The target was the copper chaperone PCu(A)C from Pseudoalteromonas.

Target sequence: MYKRIMSALWMLLAVQSQAAEEALTIDSVVPSHMELAFPNDAKVYPDSSDFTVLNTVLMSNDSGERFATVTLKNQSSGRRTLTQKHLLALTANGQRIMPMELSEHFNGGETLSLTLSFGESKFPLLQVYTRN

Starting minibinder: DGPTVRFDDWDDENLRVNVWLLFHAWMAREDYDARIESIEVDGSVATVTLDDGAVFRVRFRIEDGVMSIESVEEL

A model of the two together, with the target as the first chain:
Amino acid sequence: MYKRIMSALWMLLAVQSQAAEEALTIDSVVPSHMELAFPNDAKVYPDSSDFTVLNTVLMSNDSGERFATVTLKNQSSGRRTLTQKHLLALTANGQRIMPMELSEHFNGGETLSLTLSFGESKFPLLQVYTRN
Amino acid sequence: DGPTVRFDDWDDENLRVNVWLLFHAWMAREDYDARIESIEVDGSVATVTLDDGAVFRVRFRIEDGVMSIESVEEL
């Protein structure tokens, strides 16, 4: 019994050591009411939801992986689940990309801050947005 | 011409954020690959320093709550 438990602990320790080595740099802190518009922009929207972005901290690492810590509020009185389909990020070259897979439960009226991964991109993120 | 930012609270920090947004969009269009090291705003002019050592003078305009870049000049 205890020998099998010790073997599992060894495997867990080995996996964790690589994930901690890449530093994130804050690129910008963007207020929610700051509206960026590209000329002749095609309308690209995430799935409709009751979530509102209150604040965004844009981050990157040296590999060009893009992240955002987003403060979100569930504007409804009921419980809602946030998924990657409810969010898009606008990149500096005008592309819209979805975050990597996520699932987060919000109670009615709840505000949470989440760190989202967008993967590798040549261009930094400029904005993260929802659709009401 | 280029992208714009609408905002209604024009303190110095928000101006720097708006310049950061607009200048990254400009760099993307110019296929310029660098990280912004600092932004100093004085009136309607921003001095942008990149991590490759380049320095740009960015003239911007704010009209009816909408900010846009008027010109970009490498110093």
């Amino acid at each position: 019994m205890y020998k099998r438990i010790m073997s599992a602990l060894w495997m867990l320790l080995a996996v964790q050591s690589q994930a901690a080595e890449e530093a994130l740099t804050i690129d910008s802190v963007v207020p929610s009411h700051m509206e960026l518009a590209f000329p002749n922009d095609a309308k690209v929207y995430p799935d409709s939801s009751d979530f509102t972005v209150l604040n965004t901290v844009l981050m990157s690492n040296d590999s060009g992986e893009r992240f955002a810590t987003v403060t979100l509020k569930n504007q409804s009185s009921g419980r809602r689940t946030l998924t990657q389909k409810h969010l898009l990020a606008l990149t500096a070259n005008g592309q819209r990309i979805m975050p990597m897979e996520l699932s987060e439960h919000f109670n009615g009226g709840e505000t949470l801050s989440l760190t989202l991964s967008f993967g590798e991109s040549k261009f930094p993120l400029l904005q993260v947005y929802t659709r009401n | 011409d280029g992208p714009t930012v609408r905002f209604d609270d024009w303190d110095d920090e928000n101006l720097r954020v708006n310049v950061w947004l607009l200048f990254h969009a400009w760099m993307a269009r110019e296929d310029y690959d660098a990280r912004i090291e600092s932004i100093e705003v004085d009136g309607s002019v921003a001095t942008v320093t990149l991590d490759d050592g380049a320095v740009f003078r960015v003239r911007f305009r704010i009209e009816d709550g909408v900010m846009s870049i008027e010109s970009v000049e490498e110093l």

Every structure and every effect on binding described here came from computation, not experiment.

Introduced into the starting design, N14A+A25R produced a large loss in predicted binding. Both positions lay in the binder's first helix, where Asn14 had grazed the target's Pro31 and Met34, and Ala25 had rested against its Phe38. The mutant could not be placed on the target with confidence. A long, charged arginine may have been hard to fit beside that aromatic ring, but with both mutations made together, neither could be singled out.

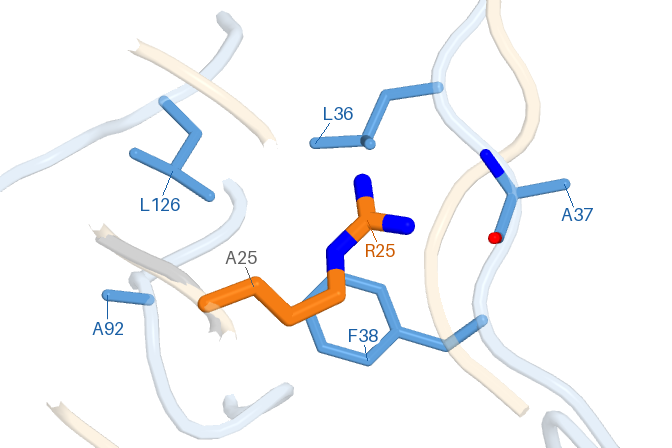
A25R laid onto the earlier design's pose near the target's Leu36, Phe38 and Ala92, with the old side chain in gray, the new one in orange and target residues in blue. Each close-up shows one of several predicted models, with close polar atoms joined by dashes; a bond that most other predictions lack is treated as absent in the text.

The L22P mutant was compared with the incumbent, still the starting design, and its predicted binding was far worse. Leu22 had only brushed the target's Leu36, yet the mutant had no reliable pose. Proline lacks the backbone NH that a helix needs for hydrogen bonding, so it probably disturbed the first helix itself.

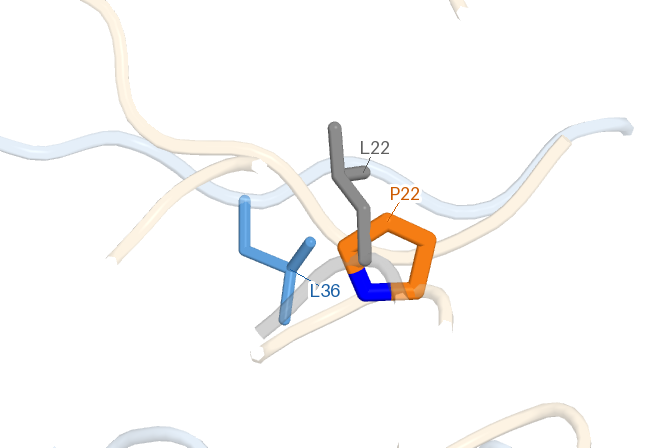
L22P laid onto the earlier design's pose, beside the target's Leu36.

The R6Y mutation sharply reduced predicted affinity. Arg6, in the binder's first strand, had made a backbone-to-backbone hydrogen bond with the target's Glu35, and with tyrosine the pose became uncertain. Tyrosine has the same backbone groups, so the side chain seemed to matter too, perhaps because a positive charge suited the acidic neighbor.

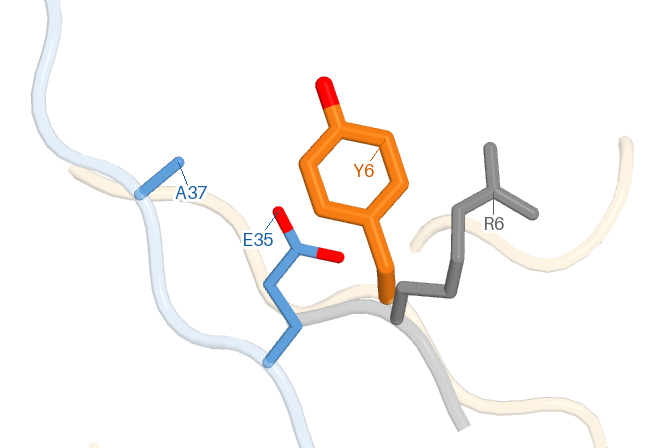
R6Y with the target's Glu35 and Ala37.

With H24Q in place, the binder was predicted to outbind the incumbent. His24, on the first helix, had leaned on the target's Pro124, whereas glutamine lay against Leu126. A flexible, neutral side chain may have settled onto this nonpolar patch more easily than a rigid ring. This mutant became the incumbent.

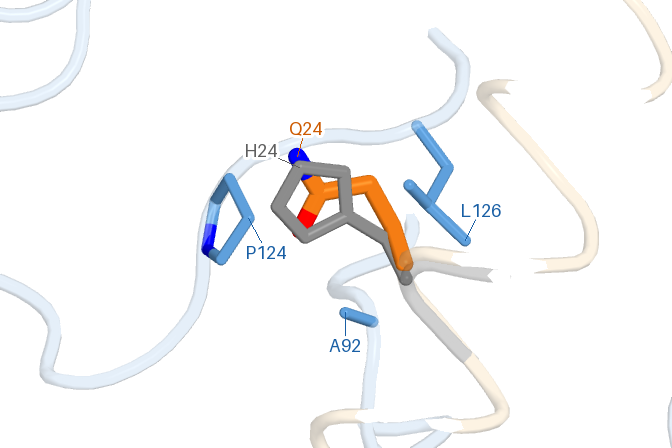
H24Q with the target's Ala92, Pro124 and Leu126.

Set against the new incumbent, R6M came out negative for computed binding. Here the binder's Arg6 had packed against the target's Glu35 as well as bonding to its backbone. Methionine kept the hydrogen bond but lost the packing. It offered length and flexibility without charge, which apparently was not enough.

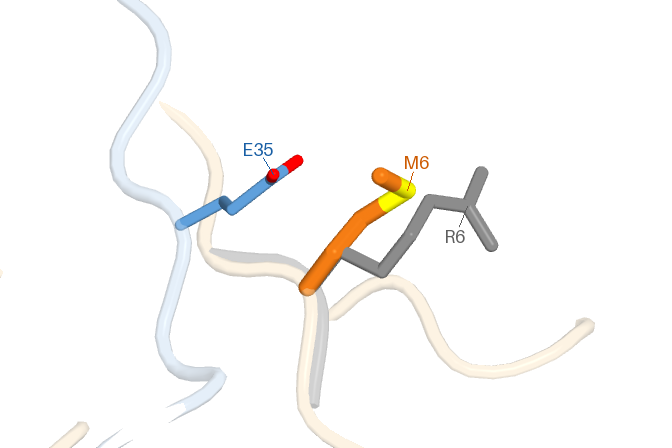
R6M beside the target's Glu35.

Taken on its own, R6K appeared neutral for predicted binding, and the incumbent stayed. Like methionine, lysine kept the backbone bond to the target's Glu35 and gave up the packing, so the contacts did not explain why it fared better. Its positive charge was the likeliest reason, although no salt bridge was seen.

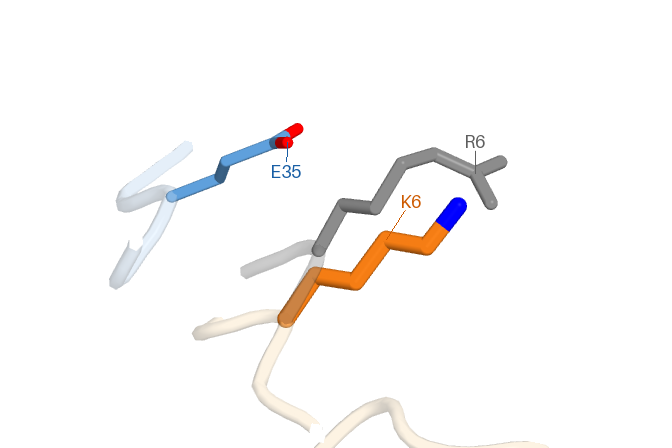
R6K beside the target's Glu35.

Brought into the incumbent, V17W caused a steep drop in modelled binding. Val17, on the first helix, had nestled against the target's Val30 and Met34. Tryptophan touched both and added Val29 and Pro31, while the binder's Val5 lost contact with Met34. Touching more residues did not mean fitting better, and the large ring may have crowded a spot suited to something compact.

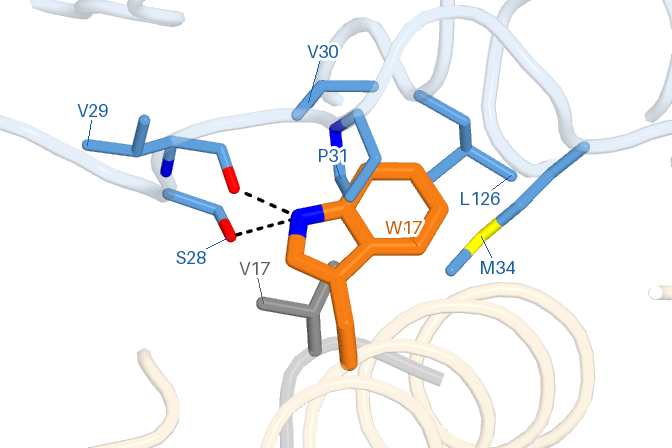
V17W with the target's Val29, Val30, Pro31 and Met34.

The R6E mutant was weighed against the incumbent, and its predicted binding was much poorer. Where arginine had bonded to and packed against the target's Glu35, glutamate gave no dependable pose. Repulsion between neighboring acids would fit the earlier results at this position, where only the positively charged replacement had held level.

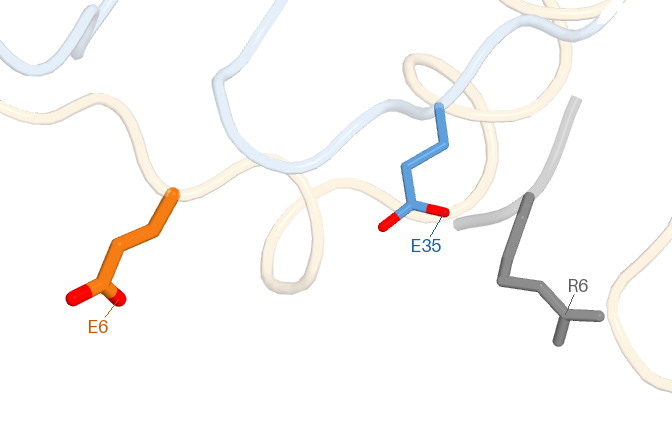
R6E laid onto the earlier design's pose, beside the target's Glu35.

The G2W mutation left predicted affinity about the same and was not kept. In the loop at the binder's N-terminus, glycine and tryptophan alike only skimmed the target's Pro39. The binder's Pro3 gained contact with Pro39, and its Val5 lost contact with Met34. The added bulk seemed to find little to hold at this edge of the interface.

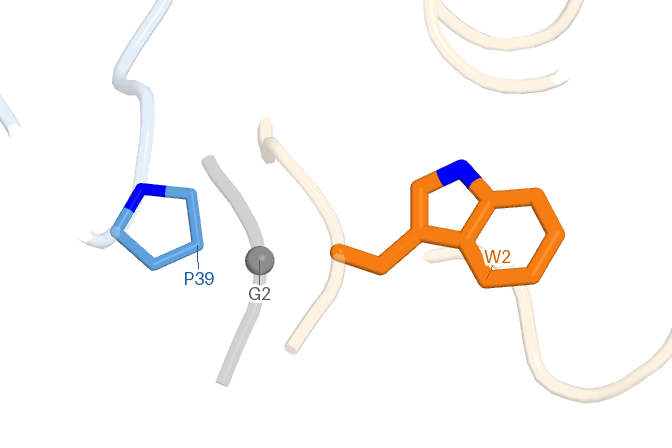
G2W near the target's Pro39.

Carrying F7K, the binder was predicted to fall far short of the incumbent. Phe7, in the loop after the first strand, had covered the target's Pro31, His33 and Met34. Lysine reached only Met34, and the binder's Val5 again slipped off that residue. A charged chain was probably a poor cover for this largely nonpolar surface.

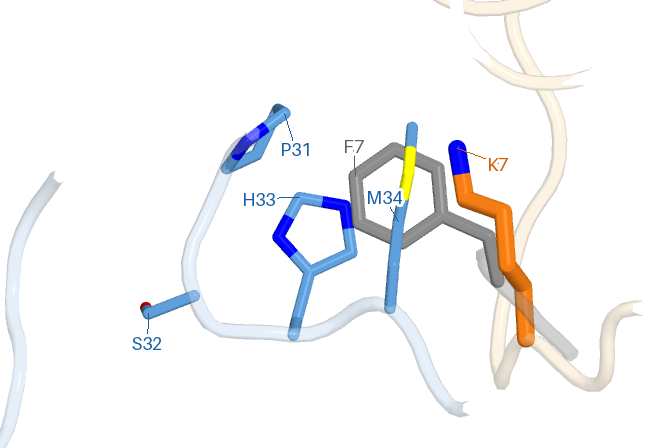
F7K with the target's Pro31, His33 and Met34.

For P3Y, the computed comparison with the incumbent was strongly negative. Pro3, just ahead of the binder's first strand, had sat against the target's Phe38, and the mutant yielded no trustworthy pose. Tyrosine may have been too large, or proline's rigidity may have helped position the strand.

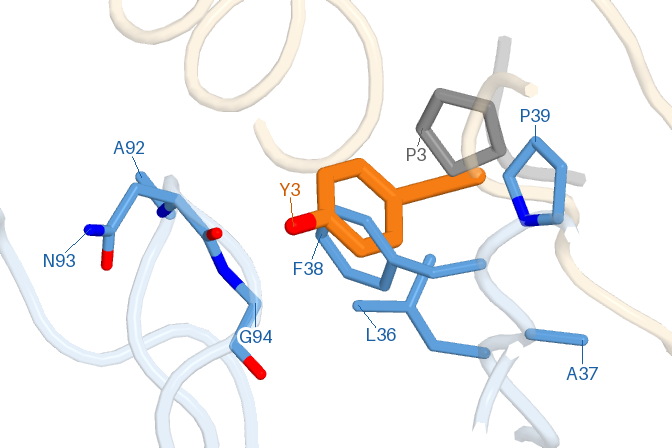
P3Y laid onto the earlier design's pose, near the target's Ala37, Phe38 and Pro39.

Taken together, V17T+L21M appeared to favor binding in the model. Threonine, about the size of valine, kept the contacts with the target's Val30 and Met34. One helical turn along, Leu21 had touched the target's Met34 and Leu126, while methionine touched Val30 and Met34. The pair may have fitted this patch more closely, though neither mutation was tested alone. Both joined H24Q in the incumbent.

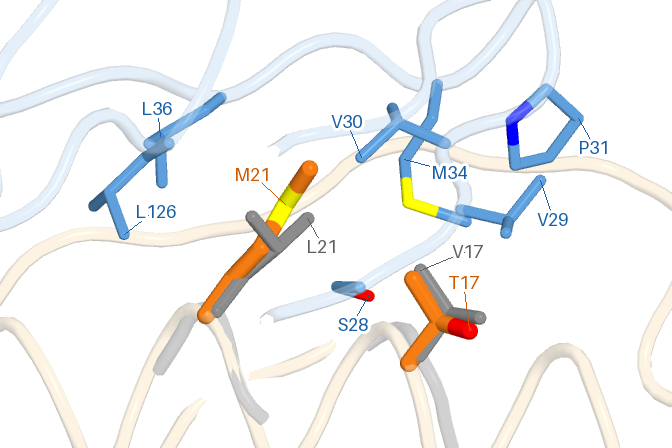
V17T+L21M with the target's Val29, Val30, Met34 and Leu126.

Added to that design, R6N+Q24L led to a large fall in predicted binding. The binder's Arg6 had bonded to the backbone of the target's Glu35, and its Gln24 had contacted Pro124 and Leu126 in this model. The mutant's placement was uncertain. Losing the charge at position 6 fitted the earlier pattern, so the result could not show how leucine alone would fare at position 24.

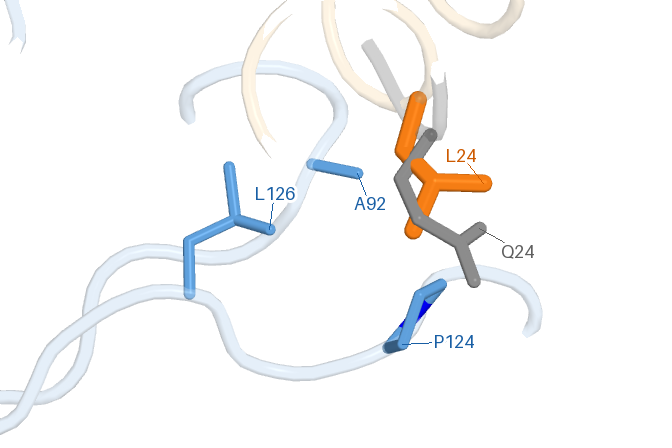
Q24L with the target's Ala92, Pro124 and Leu126.

The N18A mutant was set beside the incumbent, and its predicted binding was judged better. Asparagine and alanine both packed against the target's Met34, so the contacts alone did not account for the gain. Alanine favors helices, and it may also have spared the binder from holding a polar amide against methionine. N18A was carried forward.

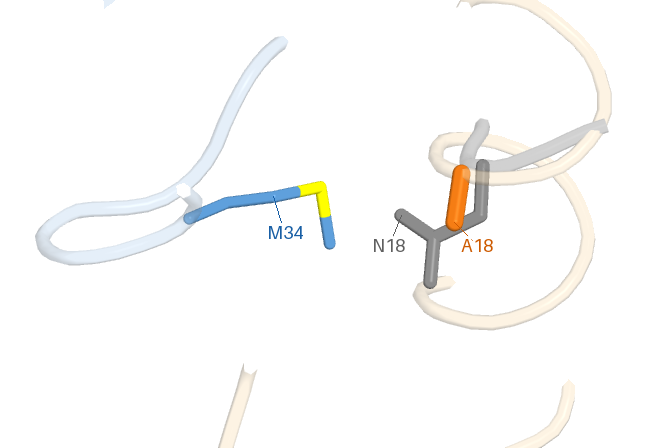
N18A beside the target's Met34.

The F7M mutation was roughly neutral for predicted affinity and was not adopted. Methionine held on to the target's His33 and Met34 but let go of Pro31. Elsewhere, the binder's Ala18 lost contact with Met34, and its Thr17 lost a hydrogen bond that it made to the backbone of the target's Val29 in the incumbent. The contrast with lysine suggested that nonpolar bulk mattered more at position 7 than a ring did.

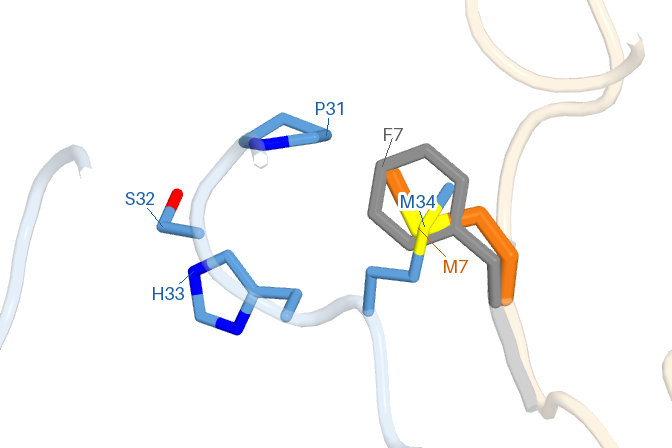
F7M with the target's Pro31, His33 and Met34.

With F7Y, the binder was expected to roughly match the incumbent. Tyrosine covered the target's Pro31, His33 and Met34 just as phenylalanine had, and its hydroxyl brought no evident benefit. Phe7 stayed.

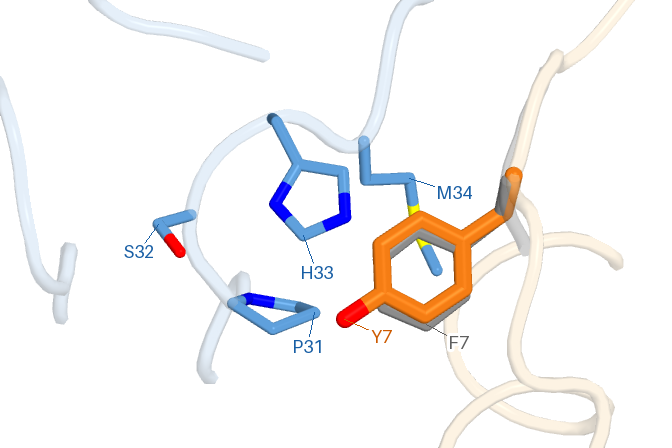
F7Y with the target's Pro31, His33 and Met34.

The best design overall carried V17T+N18A+L21M+H24Q, all in the first helix. Its predicted binding was far better than that of the starting design, and its interface was modelled with confidence.

Final sequence: DGPTVRFDDWDDENLRTAVWMLFQAWMAREDYDARIESIEVDGSVATVTLDDGAVFRVRFRIEDGVMSIESVEEL

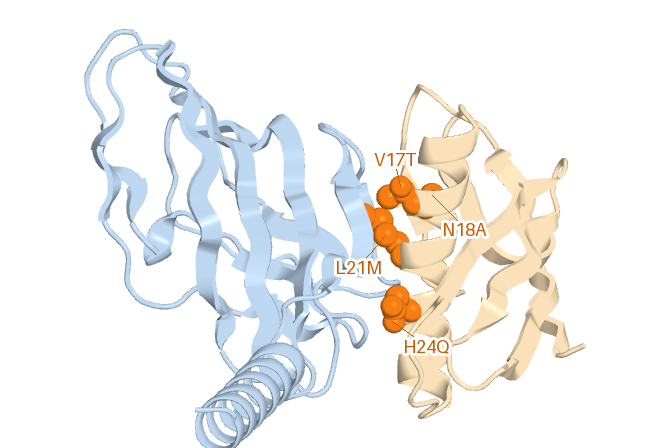
The final complex, with the target in pale blue, the binder in pale orange and the side chains that differ from the start as orange spheres.

For this target, the predictions favored a binder whose first strand paired with the target's backbone, Thr4 with Ala37 and Arg6 with Glu35. Position 6 did best with arginine or lysine, and proline was preferred to tyrosine at position 3, beside the target's Phe38. The target's Met34 formed a hub for binder residues 5, 7, 14, 17, 18 and 21. Around it, the models preferred an aromatic residue or methionine at 7, alanine at 18, and compact threonine at 17 paired with methionine at 21. Glutamine suited position 24, against the target's Leu126.

Other contacts persisted without being tested. The binder's Trp20 bonded to the backbone of the target's Asp27 and packed against Ser28, Leu58 and Leu126, and its Ala28 sat against Ala92, Asn93 and Phe123. Its Asp31 and Arg35 formed salt bridges with the target's Lys122 and Asp27, respectively. The predictions argued against acidic or uncharged residues at 6, lysine at 7, large rings at 3 or 17, and proline within the helix at 22.